# Reading a minibinder's interface, swap by swap

The starting design is a 71-residue minibinder that lays two helices against an ABC transporter ATP-binding protein from Methylophilaceae, or possibly one domain of it. All structures and outcomes here are computer predictions, untested by experiment.

Target: MSETRQPVHRNLEGEQEYVAAISEVIEKAQRTLHIFDIDLSSAGYQSVQRYEALRDFMVRSRNSTLVFVLHDTAYFERYCPRLMNLLKLYSHRISVLQTQEQGRSANDPFLIADEMHYVHRFHADGTRSKVGWDDHAGASALDERFQQLLETAQPAVSATTLGL

Starting binder: SSLERIIERLSKRLQAIVLKIIKLSSKLRKSSDPDEKARLKAEIAEYEKLFDILEEEYLRAAEELAKEKAQ

Here is the predicted structure of the unmutated complex.
Amino acid sequence: MSETRQPVHRNLEGEQEYVAAISEVIEKAQRTLHIFDIDLSSAGYQSVQRYEALRDFMVRSRNSTLVFVLHDTAYFERYCPRLMNLLKLYSHRISVLQTQEQGRSANDPFLIADEMHYVHRFHADGTRSKVGWDDHAGASALDERFQQLLETAQPAVSATTLGL
Amino acid sequence: SSLERIIERLSKRLQAIVLKIIKLSSKLRKSSDPDEKARLKAEIAEYEKLFDILEEEYLRAAEELAKEKAQ
């Protein structure tokens, strides 16, 4: 109680700040990462840097888990081979799901770490986003949205589809 | 192979546990009843324990498969 960290948030503008904030939040993550995106075609998910950050997250704790919810998985499967390999290595702790029906209307990508750090892009086609640190209230609101997306989502990409 | 089938089954069970914990965590965040909160925390802890048990089994099966594929 007496050592409660103060929440910090910062508004971000443009892709470069958004990409950097994602890297910073992933670097800080210890146990959980929940990621909603349209298709991972932006924000650097095909890069070596993003792969290395996510790999480091997976090894940082034996019980760490990573969950992606995407509208479309084709770009991920086709153009993110390093992340596909990571999925293969950690298939028991990495899940990828595809949104269905009402969940497909979401258009505000977000990433949540450890139920307390996050990056929220207010619209996939927009330039404004927000990063939060030690912000349990903000992270909880986004995690509730994430759980709602999961309710209708279906498992997608599997290790057995690698190598087509 | 039978090992690949076992690994796939365990992987699906482990992924399902993760999703269940996410759902229970959502219920816990919404609850204002201390008794309900305590029950949800205990249920999450039981799923975390089950995850650890099944993960150990998964890792053993994956190691065995790697040995089979080595020359």
């Amino acid at each position: 109680m007496s050592e409660t960290r103060q929440p910090v948030h910062r508004n971000l503008e443009g892709e470069q700040e958004y990409v950097a904030a994602i890297s910073e939040v992933i670097e800080k993550a210890q146990r959980t990462l929940h990621i909603f995106d349209i298709d991972l075609s932006s924000a650097g998910y095909q890069s070596v840097q993003r792969y290395e950050a996510l790999r480091d997250f997976m090894v940082r704790s034996r019980n760490s888990t990573l969950v992606f919810v995407l509208h479309d998985t084709a770009y991920f499967e086709r153009y993110c081979p390093r992340l596909m390999n990571l999925l293969k290595l950690y298939s028991h702790r990495i899940s990828v799901l595809q949104t269905q029906e009402q969940g497909r209307s979401a258009n505000d990508p977000f990433l949540i770490a450890d139920e307390m750090h996050y990056v929220h892009r207010f619209h996939a086609d927009g330039t404004r986003s927000k990063v939060g640190w030690d912000d349990h209230a903000g992270a909880s609101a986004l995690d509730e949205r994430f759980q709602q997306l999961l309710e209708t989502a279906q498992p997608a990409v599997s290790a057995t589809t690698l190598g087509l | 192979s039978s090992l690949e089938r076992i690994i796939e089954r365990l992987s699906k069970r482990l992924q399902a546990i993760v999703l269940k914990i996410i759902k229970l965590s959502s219920k816990l965040r919404k609850s204002s009843d201390p008794d309900e909160k305590a029950r949800l925390k205990a249920e999450i802890a039981e799923y975390e324990k089950l995850f650890d048990i099944l993960e150990e089994e998964y890792l053993r099966a994956a190691e065995e498969l790697a040995k089979e594929k080595a020359q």

Helix 1 makes most of the contacts. Its Ser11 and Gln15 hydrogen-bond to the target's loop at Ser91, beside which Leu14 rests on target His92. Val18, Leu19 and Ile22 cover target Thr65, Leu97, His34 and Leu150, while Ser26, Arg29 and Lys30 meet the target helix bearing Glu144. Helix 2 brings Phe51, Glu55 and Tyr58 to the target's Ser91–Arg93 stretch.

Each mutant is built from, and compared with, the best design so far, called the template. Swaps always name binder residues.

## The long face of helix 1 and its neighbours

Owing to Leu14Ile + Ser26Tyr, the complex is predicted to weaken. In the template, Leu14 lies against target His92, and Ser26 hydrogen-bonds to target Glu144. The mutant has no reliable pose, so we cannot read its contacts or tell which swap is responsible.

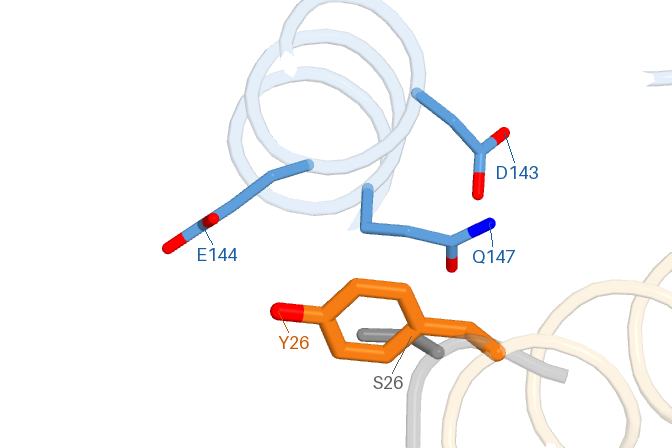
Ser26Tyr near target Asp143, Glu144 and Gln147, with the old side chain gray, the new one orange and target residues blue. Here and below, any dashes link polar atoms that lie close in one sampled model; only those that persist from model to model count as bonds in the text.

In the Leu14Ile + Val18Ile + Leu59Phe mutant, the modelled bond with the target is far weaker than in the template. The original residues meet target His92, Thr65 and, faintly, Arg62, respectively. Again the pose is uncertain. Both mutants so far share Ile14, whose branch near the backbone may fit poorly, but that is only a suspicion.

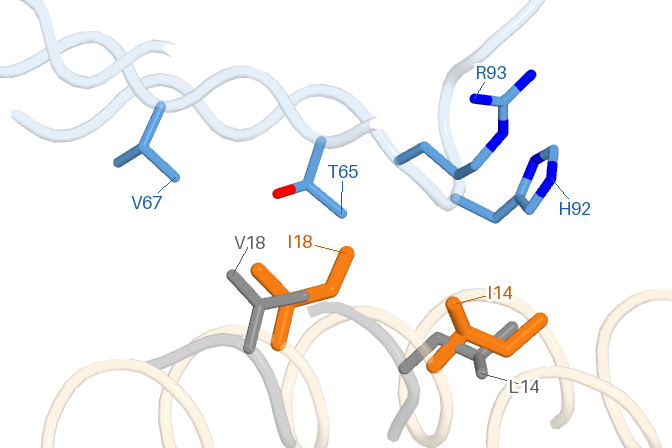
Val18Ile and Leu14Ile beside target Thr65, Val67, His92 and Arg93.

With Arg29Lys + Tyr58Thr in place, the target is expected to be engaged far worse. Arg29 forms a salt bridge with target Glu144, and Tyr58 hydrogen-bonds to target Ser91 while leaning on His92. Both replacements are shorter and might fall out of reach, though no dependable pose emerges to check this.

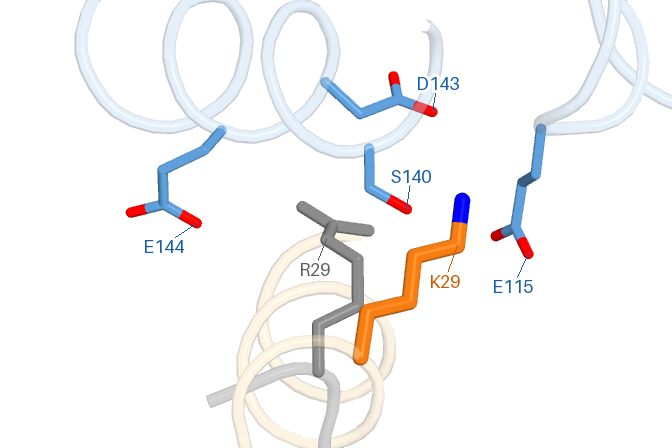
Arg29Lys, overlaid on the template's pose, near target Glu115, Ser140, Asp143 and Glu144.

With Leu19Ile + Ser26Tyr, the binder likely ranks above the template. Position 19 moves from target Leu97 and Leu150 to Val67. Tyr26 gives up serine's hydrogen bond but spreads its ring over target Glu144 and Gln147, plausibly burying more surface. Meanwhile binder Lys23 takes over from Ile22 against target Leu150, and Arg29 gains salt bridges to target Glu115 and Asp143. The swaps share the credit, and this mutant becomes the template. Notice that Tyr26 fares differently with a different partner.

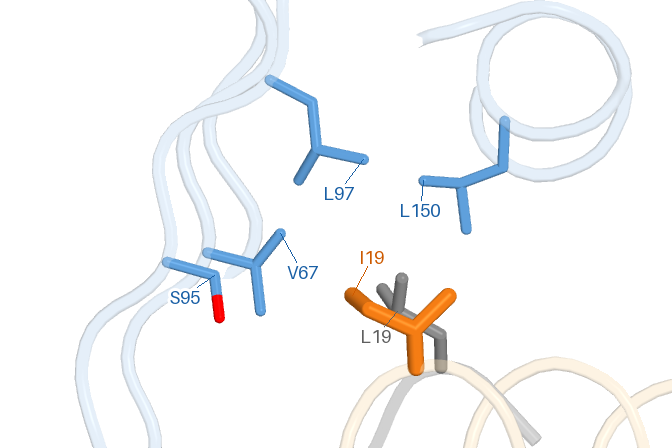
Leu19Ile among target Val67, Ser95, Leu97 and Leu150.

## Around His92 and the target's tail

Glu4Lys + Lys12Met + Phe51Trp leaves the binder about equally good in the prediction. Lys4 settles against target Leu164 and Trp51 against target His92 and Arg93, where their predecessors only graze. Position 12 has no lasting contact either way. Extra contact does not automatically help, and the template stays.

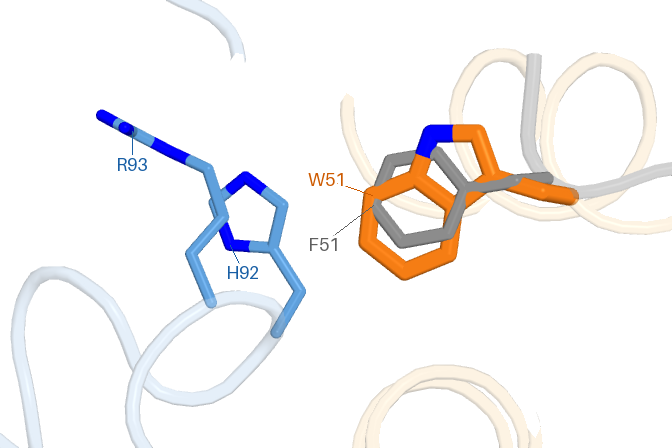
Phe51Trp beside target His92 and Arg93.

Owing to Glu8Gln + Tyr58Arg, the modelled complex weakens sharply. Gln8 only brushes target Thr160, which Glu8 rests on. Arg58 stays against target His92 and hydrogen-bonds to it, but the bond to target Ser91 is gone. The loss of a charge, a ring or that bond could each contribute.

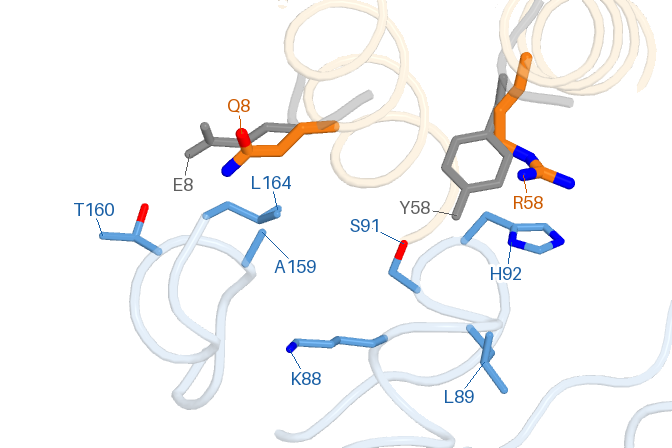
Tyr58Arg and Glu8Gln with target Ser91, His92, Thr160 and Leu164.

In the Glu4Asp mutant, predicted binding is about as strong as in the template, which we keep. Either acid merely skims target Leu164, so shortening it probably matters little. A salt bridge appearing between binder Lys30 and target Glu144 brings no evident benefit.

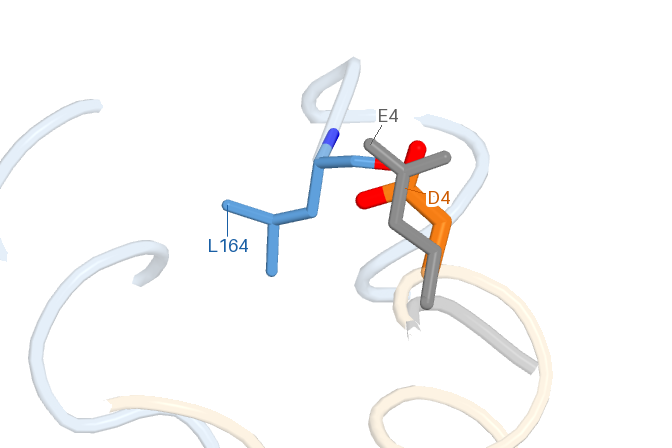
Glu4Asp near target Leu164.

## The middle and far end of helix 1, and helix 2

With Lys23Phe + Lys30Gln + Glu55Ile in place, the target is predicted to be engaged less well. Position 23 shifts from target Leu150 to Gln147, position 55 shifts from target His92 to Arg93, and position 30 remains marginal. Binder Ile22 and Phe51 gain packing, but Tyr58 loses its hydrogen bond to target Ser91, which may outweigh those gains.

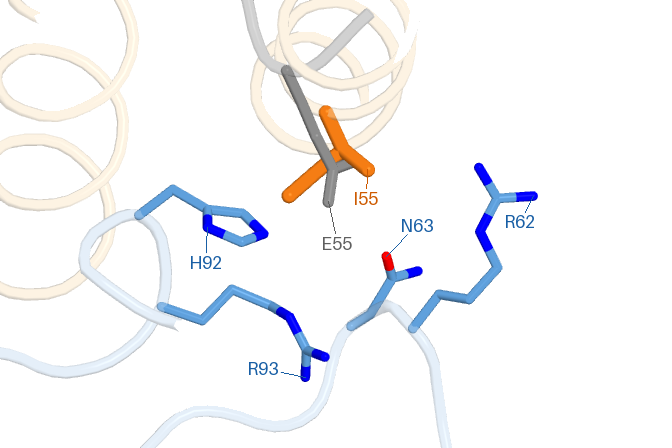
Glu55Ile near target Arg62, Asn63, His92 and Arg93.

With Lys23Leu + Tyr26His + Lys30Phe, the binder likely falls below the template. Leu23 still meets target Leu150, His26 still covers target Glu144 and Gln147, and Phe30 hardly reaches the surface. Binder Ile19 and Ile22 even gain contact with target Leu150, so the contacts do not explain the decline.

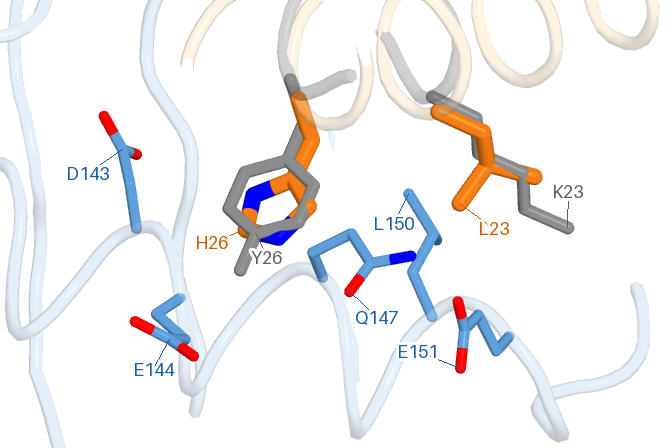
Tyr26His and Lys23Leu along target Glu144, Gln147 and Leu150.

Ile19Val leaves a weaker binder in the prediction. Ile19 sits on target Val67, whereas Val19 contacts Leu97 instead. Valine is a carbon smaller and probably fills this hydrophobic patch less well. The starting leucine also misses target Val67, suggesting that shape counts alongside size.

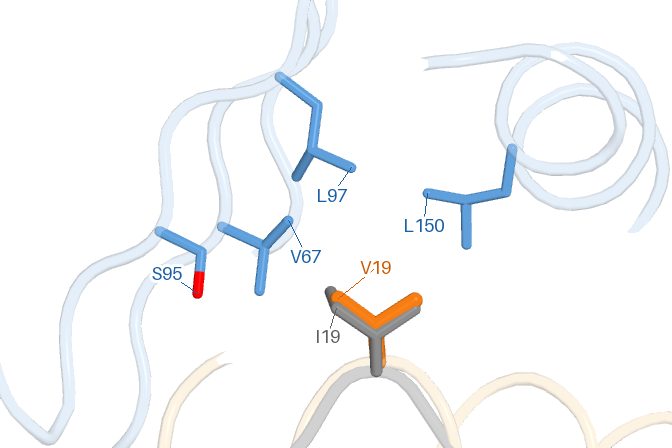
Ile19Val among target Val67, Ser95, Leu97 and Leu150.

Owing to Ile7Gln + Leu59Asn, the complex is expected to weaken. Position 7 has no consistent target contact, and position 59 just grazes target His92 before and after. The interface offers no explanation; perhaps these polar replacements support the binder's own fold less well.

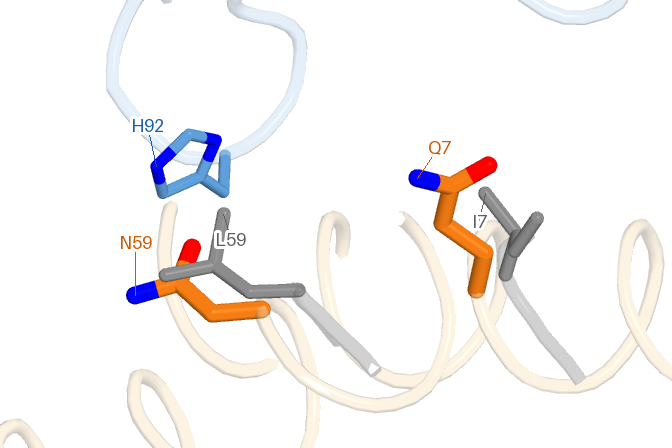
Leu59Asn and Ile7Gln, with target His92.

In the Arg29Met mutant, the computed bond with the target is far weaker. Arginine pairs with target Glu115 and Asp143, while neutral methionine only brushes target Ser140. As a lone swap, this is good evidence that those salt bridges matter. The earlier Lys29 keeps the charge but comes with Thr58, leaving open whether lysine could serve.

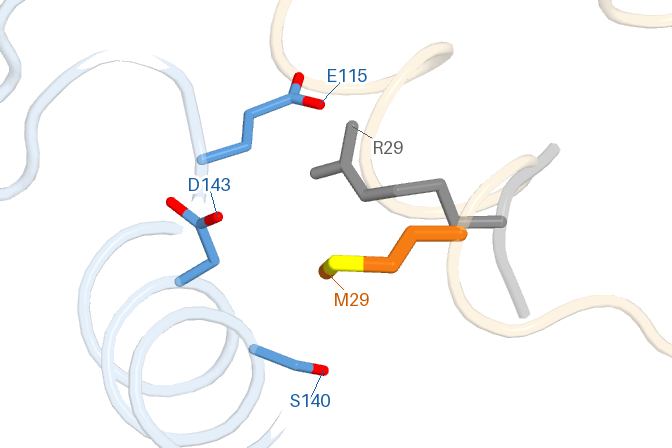
Arg29Met near target Glu115, Ser140 and Asp143.

## The Ser91 loop and its surroundings

With Gln15Gly + Val18Ala in place, predicted engagement is far worse. Gln15 hydrogen-bonds to the target backbone at Ser91 and Ile94, and Val18 covers target Thr65. The mutant cannot be placed with confidence. Both swaps strip away side chain, and glycine may also loosen the helix.

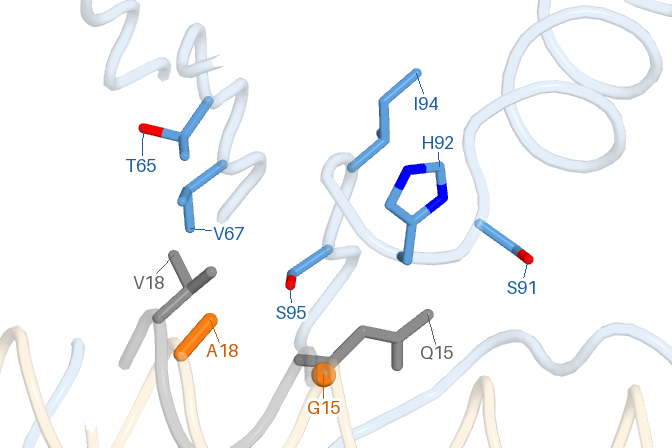
Gln15Gly and Val18Ala facing target Thr65, Ser91, His92 and Ile94.

With Tyr58Leu, the binder likely ranks below the template. Leucine keeps the contact with target His92 but has no hydroxyl to offer target Ser91. Together with the threonine and arginine mutants, this suggests that the site favors a ring that can pack and hydrogen-bond at once.

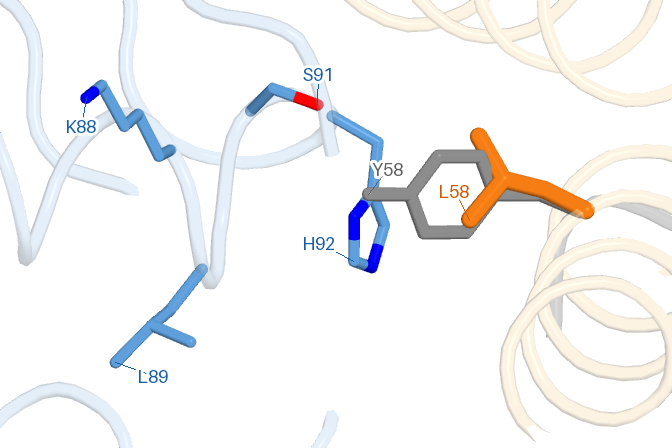
Tyr58Leu beside target Lys88, Leu89, Ser91 and His92.

Glu8Leu + Gln15Leu leaves a much weaker predicted binder. Leu8 loses target Thr160, and Leu15, unable to hydrogen-bond through its side chain, ends up against target Pro155. The pose shifts, and binder Val18, Ile19 and Lys23 lose their target partners. Polar contacts here may hold the helix in register.

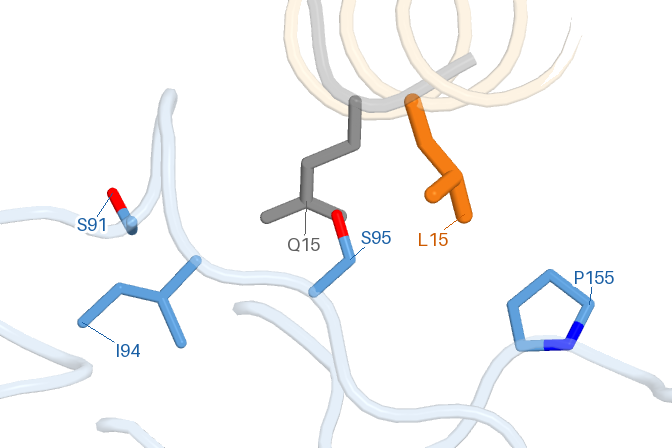
Gln15Leu with target Ser91, Ile94, Ser95 and Pro155.

Owing to Gln15Arg, the complex is predicted to strengthen. Arginine drops glutamine's hydrogen bond to target Ile94 but keeps the one to the Ser91 backbone, and lies along target Ser91, His92 and Ser95. A long hydrogen-bond donor seems to supply both anchoring and packing, which neither glycine nor leucine can. Arg15 joins the template.

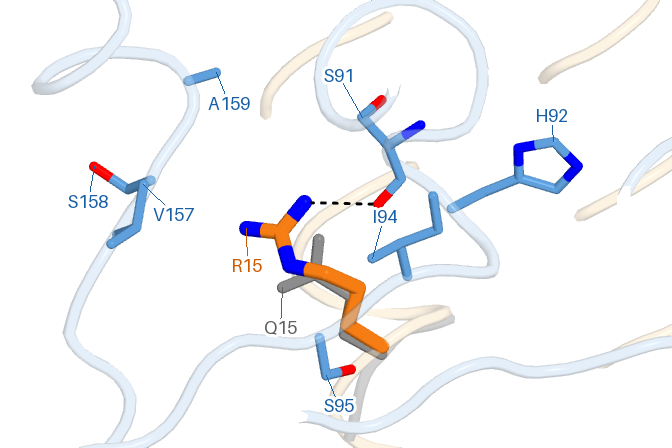
Gln15Arg near target Ser91, His92, Ile94 and Ser95.

In the Glu8Asp + Ser11Ala + Val18Ile mutant, modelled binding is stronger than in the template. Glu8 by now only skims target Ala159 and Thr160; the shorter Asp8 rests on Thr160 and hydrogen-bonds to Thr161's backbone and side chain. Ala11 adds target His92 to its Ser91 contact, and Ile18 stays on target Thr65. All three swaps carry forward, though none can be credited alone. Ile18 is evidently acceptable in this setting.

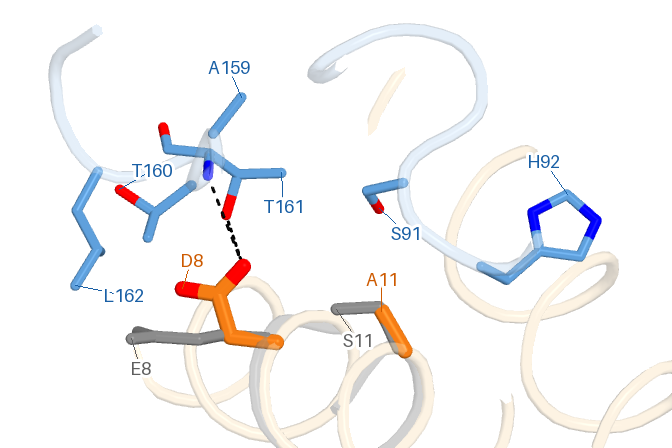
Glu8Asp and Ser11Ala with target Ser91, His92, Thr160 and Thr161.

## Beside His34 and His92

With Ile22Thr + Asp52Lys in place, the target is expected to be engaged about as well as before. Ile22 packs against target His34, with a backbone hydrogen bond to Gln147; Thr22 only grazes them. Position 52 stays clear of the target. New packing by binder Tyr26 on target Asp143 and by Arg29 on target Glu115 may compensate. The template is unchanged.

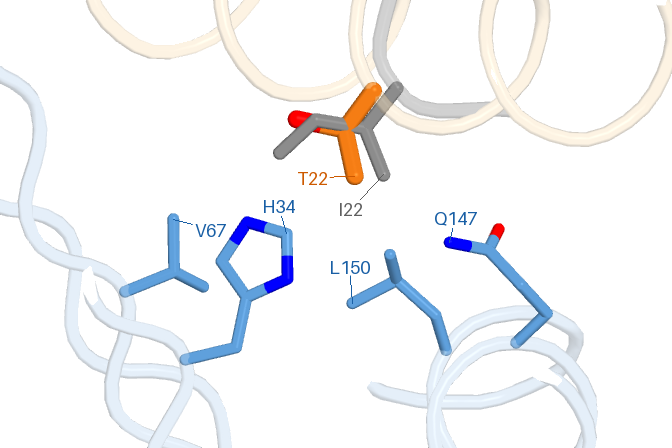
Ile22Thr near target His34, Val67, Gln147 and Leu150.

With Leu59Phe, the binder likely ranks alongside the template, which again stays. The ring meets target His92 more fully than leucine does, but binder Ala11 loses its contact with that histidine, so the changes may cancel. With Ile18 and Phe59 each tolerated in later templates, suspicion over the early triple mutant containing both falls further on Ile14.

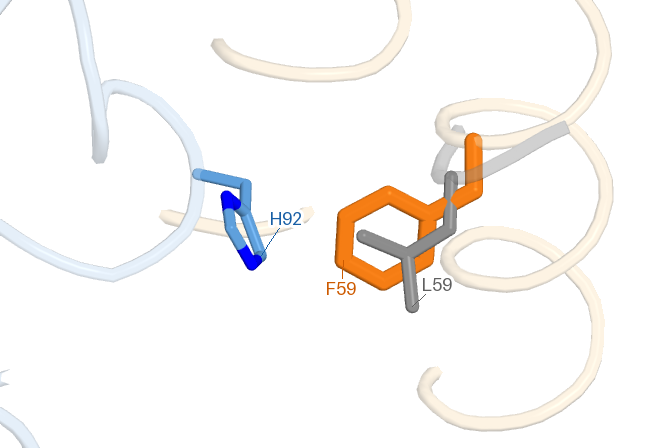
Leu59Phe beside target His92.

## What the target wants

The best design carries Glu8Asp + Ser11Ala + Gln15Arg + Val18Ile + Leu19Ile + Ser26Tyr and is predicted to bind far better than the start, with a confidently modelled interface.

Final binder: SSLERIIDRLAKRLRAIIIKIIKLSYKLRKSSDPDEKARLKAEIAEYEKLFDILEEEYLRAAEELAKEKAQ

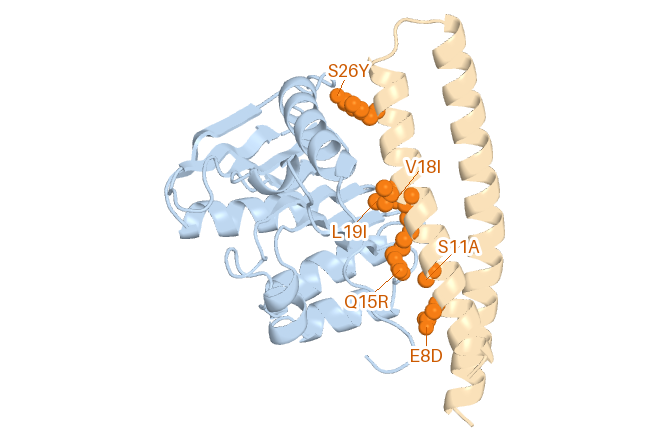
The whole final complex, with the target pale blue, the binder pale orange and side chains that differ from the start as orange spheres.

The clearest predicted preferences come from single swaps. Binder position 15 favors arginine, hydrogen-bonded to the target's Ser91 backbone, and position 58 favors tyrosine, spanning target Ser91 and His92. Position 19 prefers isoleucine to valine over target Val67 and Leu97. Position 29 favors arginine facing the acidic target residues Glu115 and Asp143.

On evidence from combined swaps, the predictions also favor a short acid at binder position 8 by target Thr161, small Ala11 by the Ser91 loop, Ile18 on target Thr65 and Tyr26 across target Glu144 and Gln147. Binder Leu14 and Glu55 on target His92, and Lys23 on target Leu150, are worth keeping.

The predictions argue against losing the charge at binder position 29, the tyrosine at 58 or hydrogen bonding at 15, and more tentatively against isoleucine at 14 or making 7 and 59 polar together. Added bulk at the rim, as at positions 51 and 59, brings more contact but no predicted gain.